Changing a minibinder against a YlbF family regulator

The target is a YlbF family regulator from Alicyclobacillaceae, possibly just one domain of it.

Target sequence: MNQSELWAETDELAELIIQSPEIVAFHEAEKHLKAHPKANQMMAELRELQAQVADFQARKVPPKHFLHLLKDSESLLEELEKIPEVIAFQRAQQNVNDLLKSVTDRLAQAVLSGVADDEEDNRI

Starting minibinder: DDDDEDDGGNYFREFFRRQIMDILESAIERLRKKKDELSRETIIIFLFAIINFFEKISIFLGGDDDDDDEVREEFKRMRKKVISLFK

Structure prediction before any mutation:
Amino acid sequence: MNQSELWAETDELAELIIQSPEIVAFHEAEKHLKAHPKANQMMAELRELQAQVADFQARKVPPKHFLHLLKDSESLLEELEKIPEVIAFQRAQQNVNDLLKSVTDRLAQAVLSGVADDEEDNRI
Amino acid sequence: DDDDEDDGGNYFREFFRRQIMDILESAIERLRKKKDELSRETIIIFLFAIINFFEKISIFLGGDDDDDDEVREEFKRMRKKVISLFK
Repeated sequence: MNQSELWAETDELAELIIQSPEIVAFHEAEKHLKAHPKANQMMAELRELQAQVADFQARKVPPKHFLHLLKDSESLLEELEKIPEVIAFQRAQQNVNDLLKSVTDRLAQAVLSGVADDEEDNRI
Repeated sequence: DDDDEDDGGNYFREFFRRQIMDILESAIERLRKKKDELSRETIIIFLFAIINFFEKISIFLGGDDDDDDEVREEFKRMRKKVISLFK
């Protein structure tokens, strides 16, 4: 099988995965999260805190000088993770992650079974 | 730097993309450990197929908030990494 045919087959697989319940649930959870103004504000604050930490790390500032930013980030994340829409989004992400890992495990197994292009059928 | 929007959506999306890339890197490492059992060409062909699959999924999951060109550049770098690891 040439590279072009293999890419077409992986495109077909991707189309099937896109229609999965896990992907549908992910988009629904994201829709609800986008509609939550407080969660979005908290996520923006968390991103800003982490950008400041990254800046200190890039400047090689000793960690004790930005430890308070790390603690603030941890506290904000803990509060954020109590919001039901955030919990649902993280759970949906986990489910998509598990699906992709399962597909990847199957593809890797097929590669190991099909050593040296033995011309097995195109099941990947 | 005209960053008038967030950097590709909500805070958790960046972690999600990183998790997806971790799955892909784990698959690459698994096949790398088996390189003595498979031809170099066979490994590269299948890894490119897996990368192509993940690229399409990542573009779809990005929706309107992600720049498709940034996603494609990330996977382009991954293809270069695979070539380098198995040359």

All structures and effects here are computed, not measured by experiment.

1. Suppose someone swaps p.Asn52Arg into the starting binder's third helix. Is that a predicted upgrade for binding? Yes, and the variant becomes the current lead. Asn52 lies against target Trp7. Arginine keeps that contact and adds a salt bridge to target Asp11, so its length and positive charge probably explain the gain, even though binder Lys56 and Asp65 lose salt bridges.

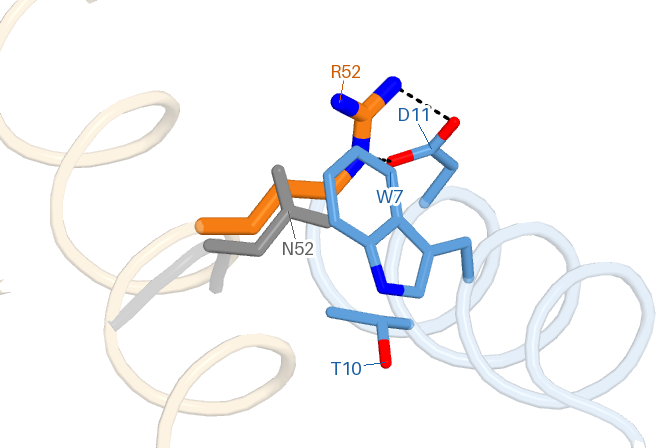
The p.Asn52Arg change near target Trp7, Thr10 and Asp11, with the old side chain gray, the new one orange and target residues blue. Dashes in these pictures mark polar contacts in a single prediction; the discussion ignores those that don't recur across predictions.

2. With p.Arg13His and p.Leu31Asp, both in the second helix, is the variant predicted to bind less well than the current lead? Yes, far weaker binding is predicted, and neither change is kept. Binder Arg13 pairs with target Glu30, and binder Leu31 touches target Leu112. The variant cannot be placed reliably. A charge facing leucine may be costly, but either change could be responsible.

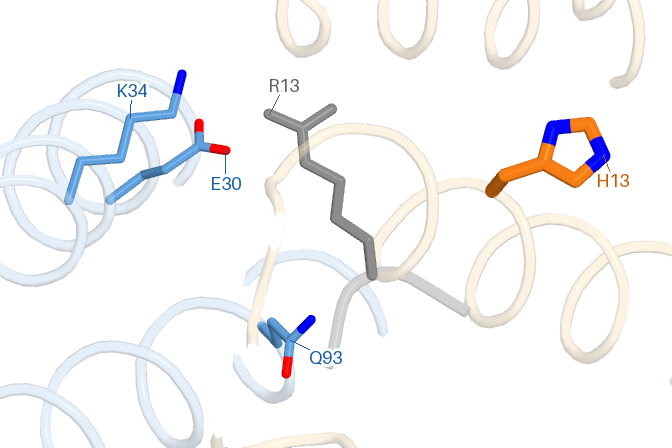
The p.Arg13His change, laid onto the earlier design's pose, near target Glu30, Lys34 and Gln93.

3. How would you categorise p.Lys56Ala with p.Asp64Glu for predicted affinity? About neutral, so the current lead stays. Lys56, in the third helix, meets target Ala14 and forms a salt bridge with target Asp11, whereas alanine only grazes Ala14. Binder loop position 64 makes no lasting contact either way. The bridge seems dispensable here, perhaps because binder Arg52 also pairs with Asp11.

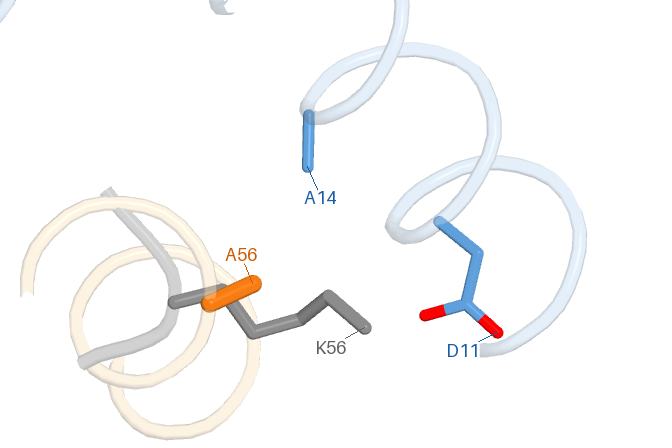
The p.Lys56Ala change near target Asp11 and Ala14.

4. What do p.Ala27Gly and p.Leu31Val together do to the modelled interaction? They loosen it and are dropped. In the second helix, alanine and glycine alike only brush target Thr104, while valine trades Leu31's contact with target Leu112 for Ala108 and Val111. Both new residues favor helices less than the old ones, a possible cause, though this step cannot separate them.

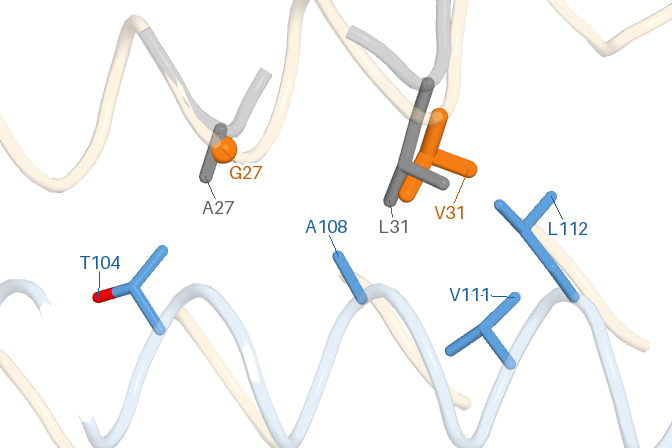
The p.Leu31Val and p.Ala27Gly changes near target Thr104, Ala108, Val111 and Leu112.

5. What is the expected affinity change for p.Ile45Val, in the third helix? None to speak of, and isoleucine stays. It touches Met1 at the tip of the target chain, while the shorter valine just skims target Leu6. This peripheral contact appears to contribute little.

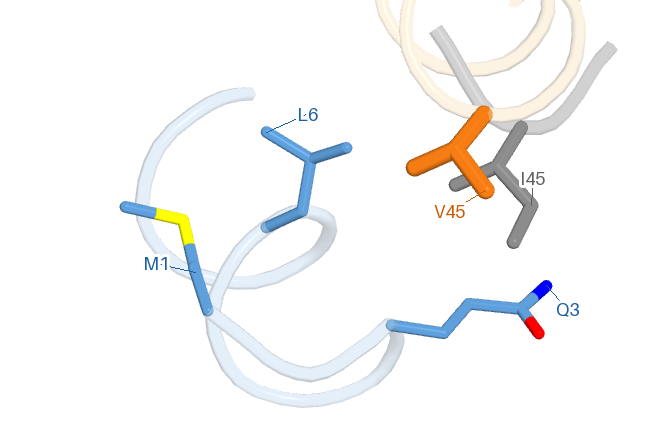
The p.Ile45Val change near target Met1, Gln3 and Leu6.

6. How does p.Ile23Phe with p.Ala49Phe rate for predicted binding? Very harmful, most likely, so both are discarded. Ile23, in the second helix, rests against target Asn97, Leu100 and Lys101, and Ala49, in the third, against target Leu6. The variant has no dependable binding arrangement. Either bulky ring might crowd a close fit.

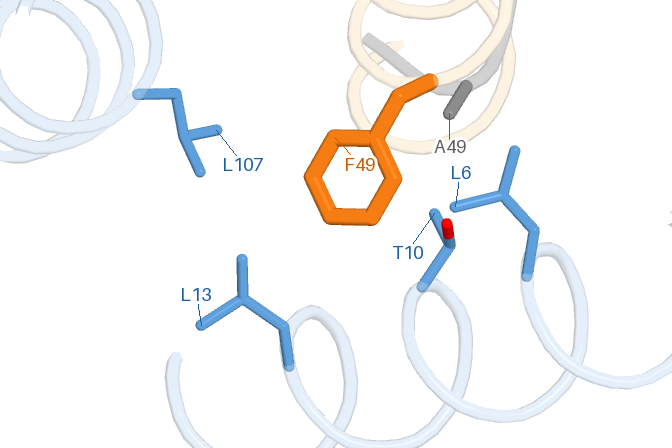
The p.Ala49Phe change near target Leu6, Thr10, Leu13 and Leu107.

7. Suppose p.Phe60Asp goes in near the end of the third helix. Is that a predicted upgrade? Yes, and it joins the current lead. Phenylalanine contacts target Ile18, Ile23 and His27. Aspartate keeps Ile18, gives up Ile23 and forms a hydrogen bond with His27. A polar partner for the histidine apparently outweighs the lost ring and the loss of binder Lys56's salt bridge to target Asp11.

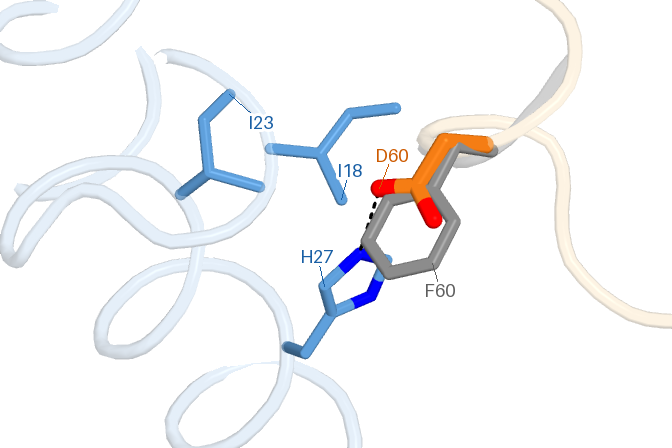
The p.Phe60Asp change near target Ile18, Ile23 and His27.

8. Is weaker binding expected from p.Asn10Gly with p.Ile20Leu? Yes, it is predicted to be much weaker, and the current lead stands. Asn10, in the loop before the second helix, nestles against target Leu33, Met43 and Phe89, while glycine merely grazes target Arg47. Binder position 20 touches target Leu100 with either side chain. The emptied loop site is the likelier cause, although the changes are tested together.

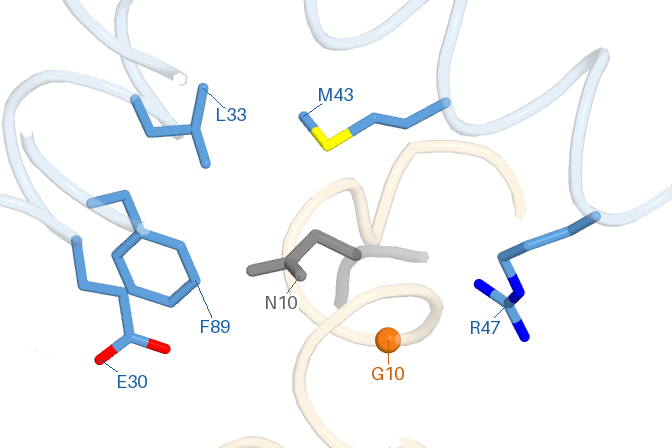
The p.Asn10Gly change near target Glu30, Leu33, Met43, Arg47 and Phe89.

9. How would you categorise p.Asn10Lys for predicted affinity? Strongly affinity-reducing, so asparagine stays. Like glycine, lysine loses target Leu33, Met43 and Phe89 and hardly reaches target Arg47. Binder Phe12 also loses target Leu77. Since both a tiny residue and a long, charged one give up these contacts, the site seems to suit asparagine's compact, neutral side chain.

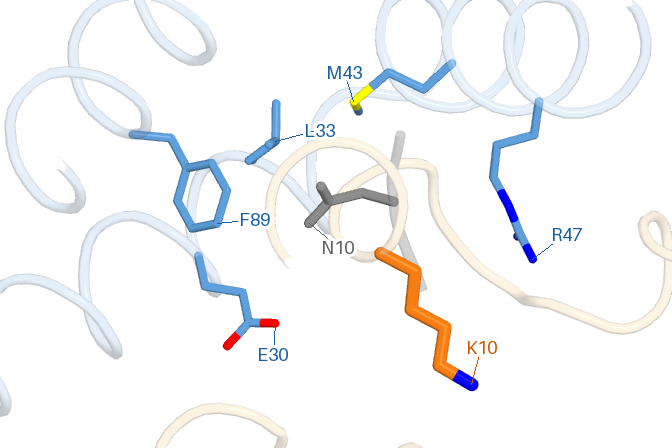
The p.Asn10Lys change near target Glu30, Leu33, Met43, Arg47 and Phe89.

10. What does p.Leu61Ala do to the modelled interaction? It loosens it greatly and is not kept. Leu61, late in the third helix, sits among target Ile23, Phe26 and Val96, and with alanine the binder has no reliable placement. A methyl group is probably too small to fill this hydrophobic patch.

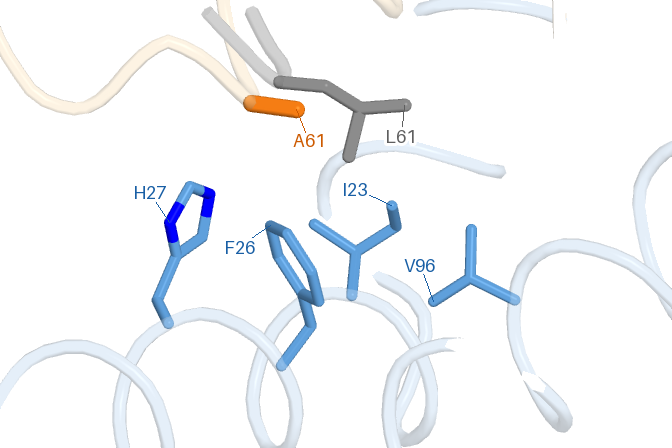
The p.Leu61Ala change near target Ile23, Phe26, His27 and Val96.

11. What is the expected affinity change for p.Phe48Thr with p.Ile57Glu, both in the third helix? A large decrease, so neither carries forward. Phe48 makes no consistent contact in the current lead, but Ile57 lies against target Ala14, Ile17, Ile18 and Leu100. The variant's position is uncertain. A charge among those nonpolar residues is the main suspect, though it is not tested alone.

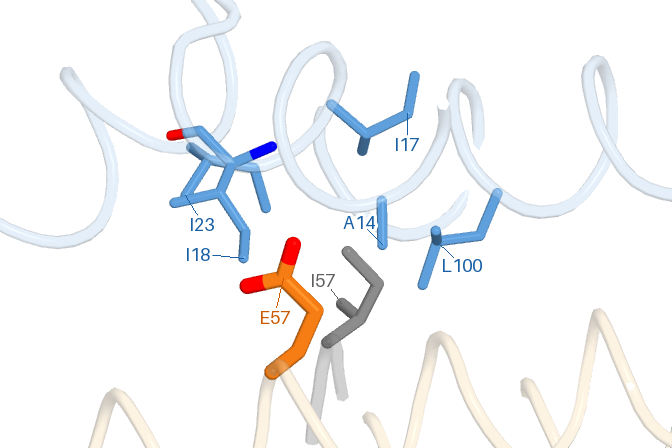
The p.Ile57Glu change, laid onto the earlier design's pose, near target Ala14, Ile17, Ile18, Ile23 and Leu100.

12. How does p.Ala27Ser rate for predicted binding? Harmful, most likely, and alanine remains. Both residues only brush target Thr104, so the contacts do not explain the decline. Serine, like the glycine in step 4, favors a helix less than alanine does, which may matter more.

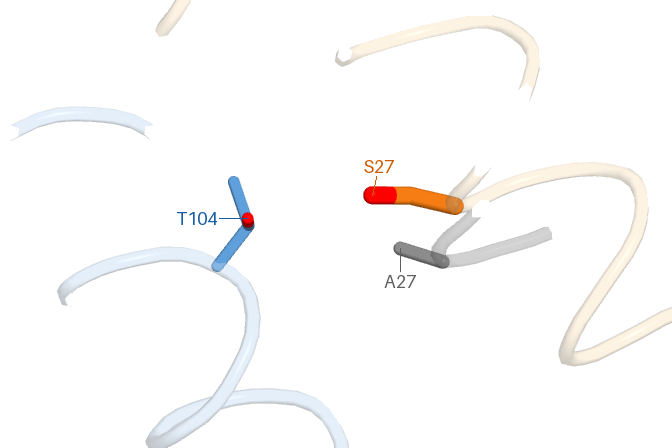
The p.Ala27Ser change near target Thr104.

13. Suppose someone swaps in p.Gln19Val, in the second helix. Is that a predicted upgrade? No, a large downgrade, and it is set aside. Glutamine both touches target Asn97 and hydrogen-bonds to it. Valine keeps the touch but has no polar group to offer, suggesting that the hydrogen bond matters.

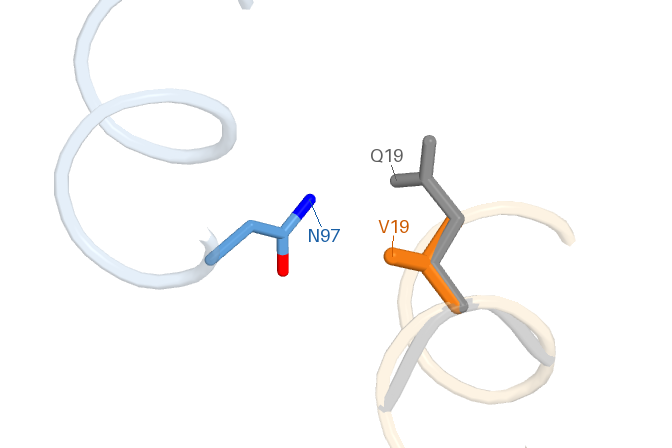
The p.Gln19Val change near target Asn97.

14. Is the variant with p.Tyr11Asn and p.Phe16Tyr expected to bind less well than the current lead? Yes, far weaker binding is predicted, and both changes are dropped. Binder loop residue Tyr11 covers target Met43, Leu46 and Arg47 and hydrogen-bonds to Gln50. Phe16, in the second helix, meets target Phe26, Gln93, Val96 and Asn97. No trustworthy complex emerges. Losing one ring or adding a hydroxyl to the other could each be to blame.

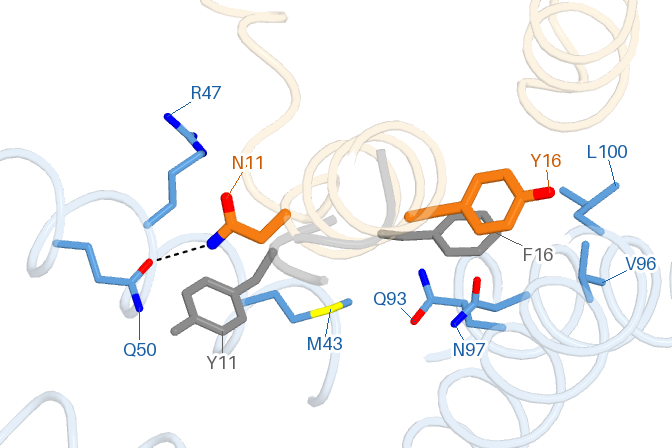
The p.Phe16Tyr and p.Tyr11Asn changes near target Met43, Arg47, Gln50, Gln93, Val96, Asn97 and Leu100.

15. How would you categorise p.Lys56Asn for predicted affinity? Strongly affinity-reducing, so lysine stays. It lies along target Asp11 and Ala14, which asparagine scarcely reaches, and binder Phe54 loses target Leu100. Yet similar losses were tolerated with alanine in step 3, so contacts alone do not explain this. Asparagine's poorer fit to a helix, or the different current lead, may contribute.

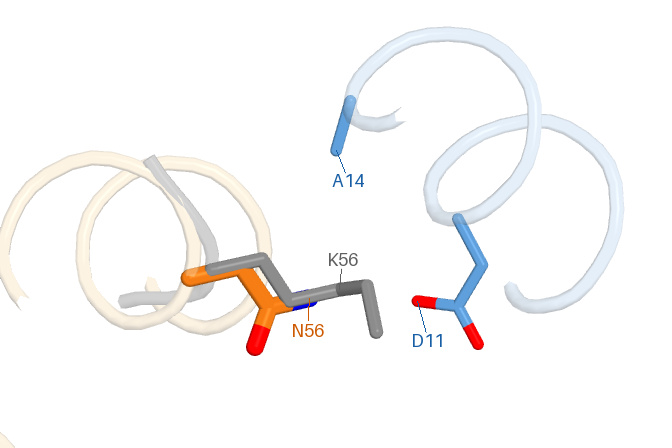
The p.Lys56Asn change near target Asp11 and Ala14.

16. What do p.Gln19Asn and p.Phe53Lys together do to the modelled interaction? They loosen it severely, and the current lead stands. Binder Gln19 hydrogen-bonds to target Asn97, and Phe53, in the third helix, sits among target Leu13, Ala14, Ile17, Leu100 and Val103. The variant cannot be positioned with confidence. The shorter amide may miss its partner, the charge may be unwelcome in a hydrophobic site, or both.

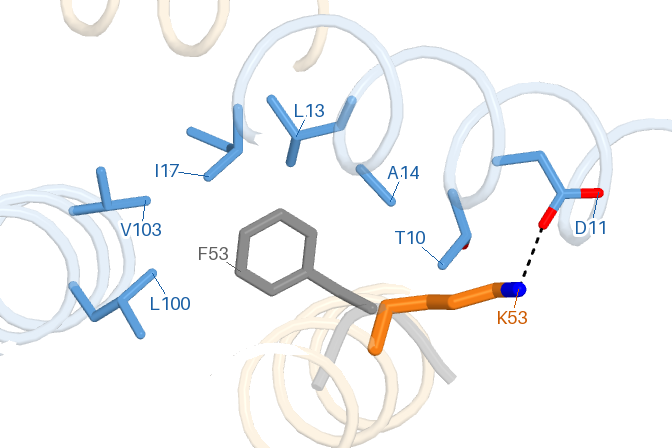
The p.Phe53Lys change near target Thr10, Asp11, Leu13, Ala14, Ile17, Leu100 and Val103.

17. What is the expected affinity change for p.Arg13Asn with p.Phe53Leu? An increase, and both enter the current lead. Binder Arg13 touches target Phe26 and pairs with Glu30, whereas asparagine hydrogen-bonds to target Gln93, which loses its bond to the backbone of binder Phe12. Leucine keeps target Leu13, Ala14 and Ile17, adds Thr10, and releases Leu100 and Val103. Unlike lysine, it keeps the site nonpolar, but neither change can be credited alone.

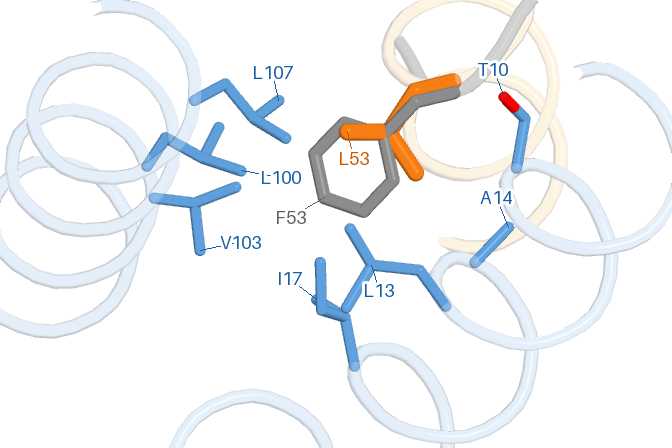
The p.Phe53Leu change near target Thr10, Leu13, Ala14, Ile17, Leu100, Val103 and Leu107.

The best design overall carries p.Arg13Asn, p.Asn52Arg, p.Phe53Leu and p.Phe60Asp. It is predicted to bind far better than the starting design, with a confidently modelled interface.

Final sequence: DDDDEDDGGNYFNEFFRRQIMDILESAIERLRKKKDELSRETIIIFLFAIIRLFEKISIDLGGDDDDDDEVREEFKRMRKKVISLFK

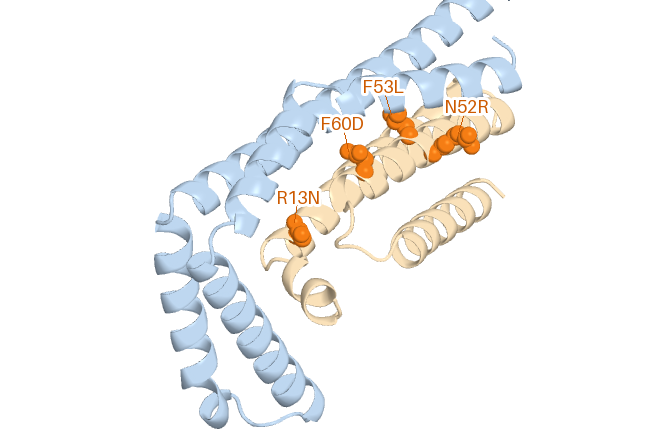
The whole final complex, with the target pale blue, the binder pale orange and side chains that differ from the start as orange spheres.

The predictions favor a hydrophobic core from the binder's second and third helices. Phe16, Ile20, Ile23, Leu53, Ile57 and Leu61 cover a target surface that includes Leu13, Ile17, Phe26, Val96 and Leu100. Beside it, binder Asn10, Tyr11 and Phe12 gather around target Met43, with compact asparagine preferred at position 10.

Around that core, the predictions favor matched polar partners: Arg52 for target Asp11, Asp60 for target His27 and Gln19 for target Asn97. Asn13 facing target Gln93 is supported only together with Leu53. Ala27 and Lys56 are best kept, while position 45 tolerates valine.

The clearest things to avoid are shrinking Leu61, removing the polar group of Gln19, and placing lysine at 10, serine at 27 or asparagine at 56. Charges at 31, 53 or 57 and bulky rings at 23 or 49 also look unfavorable, though that evidence comes only from paired changes.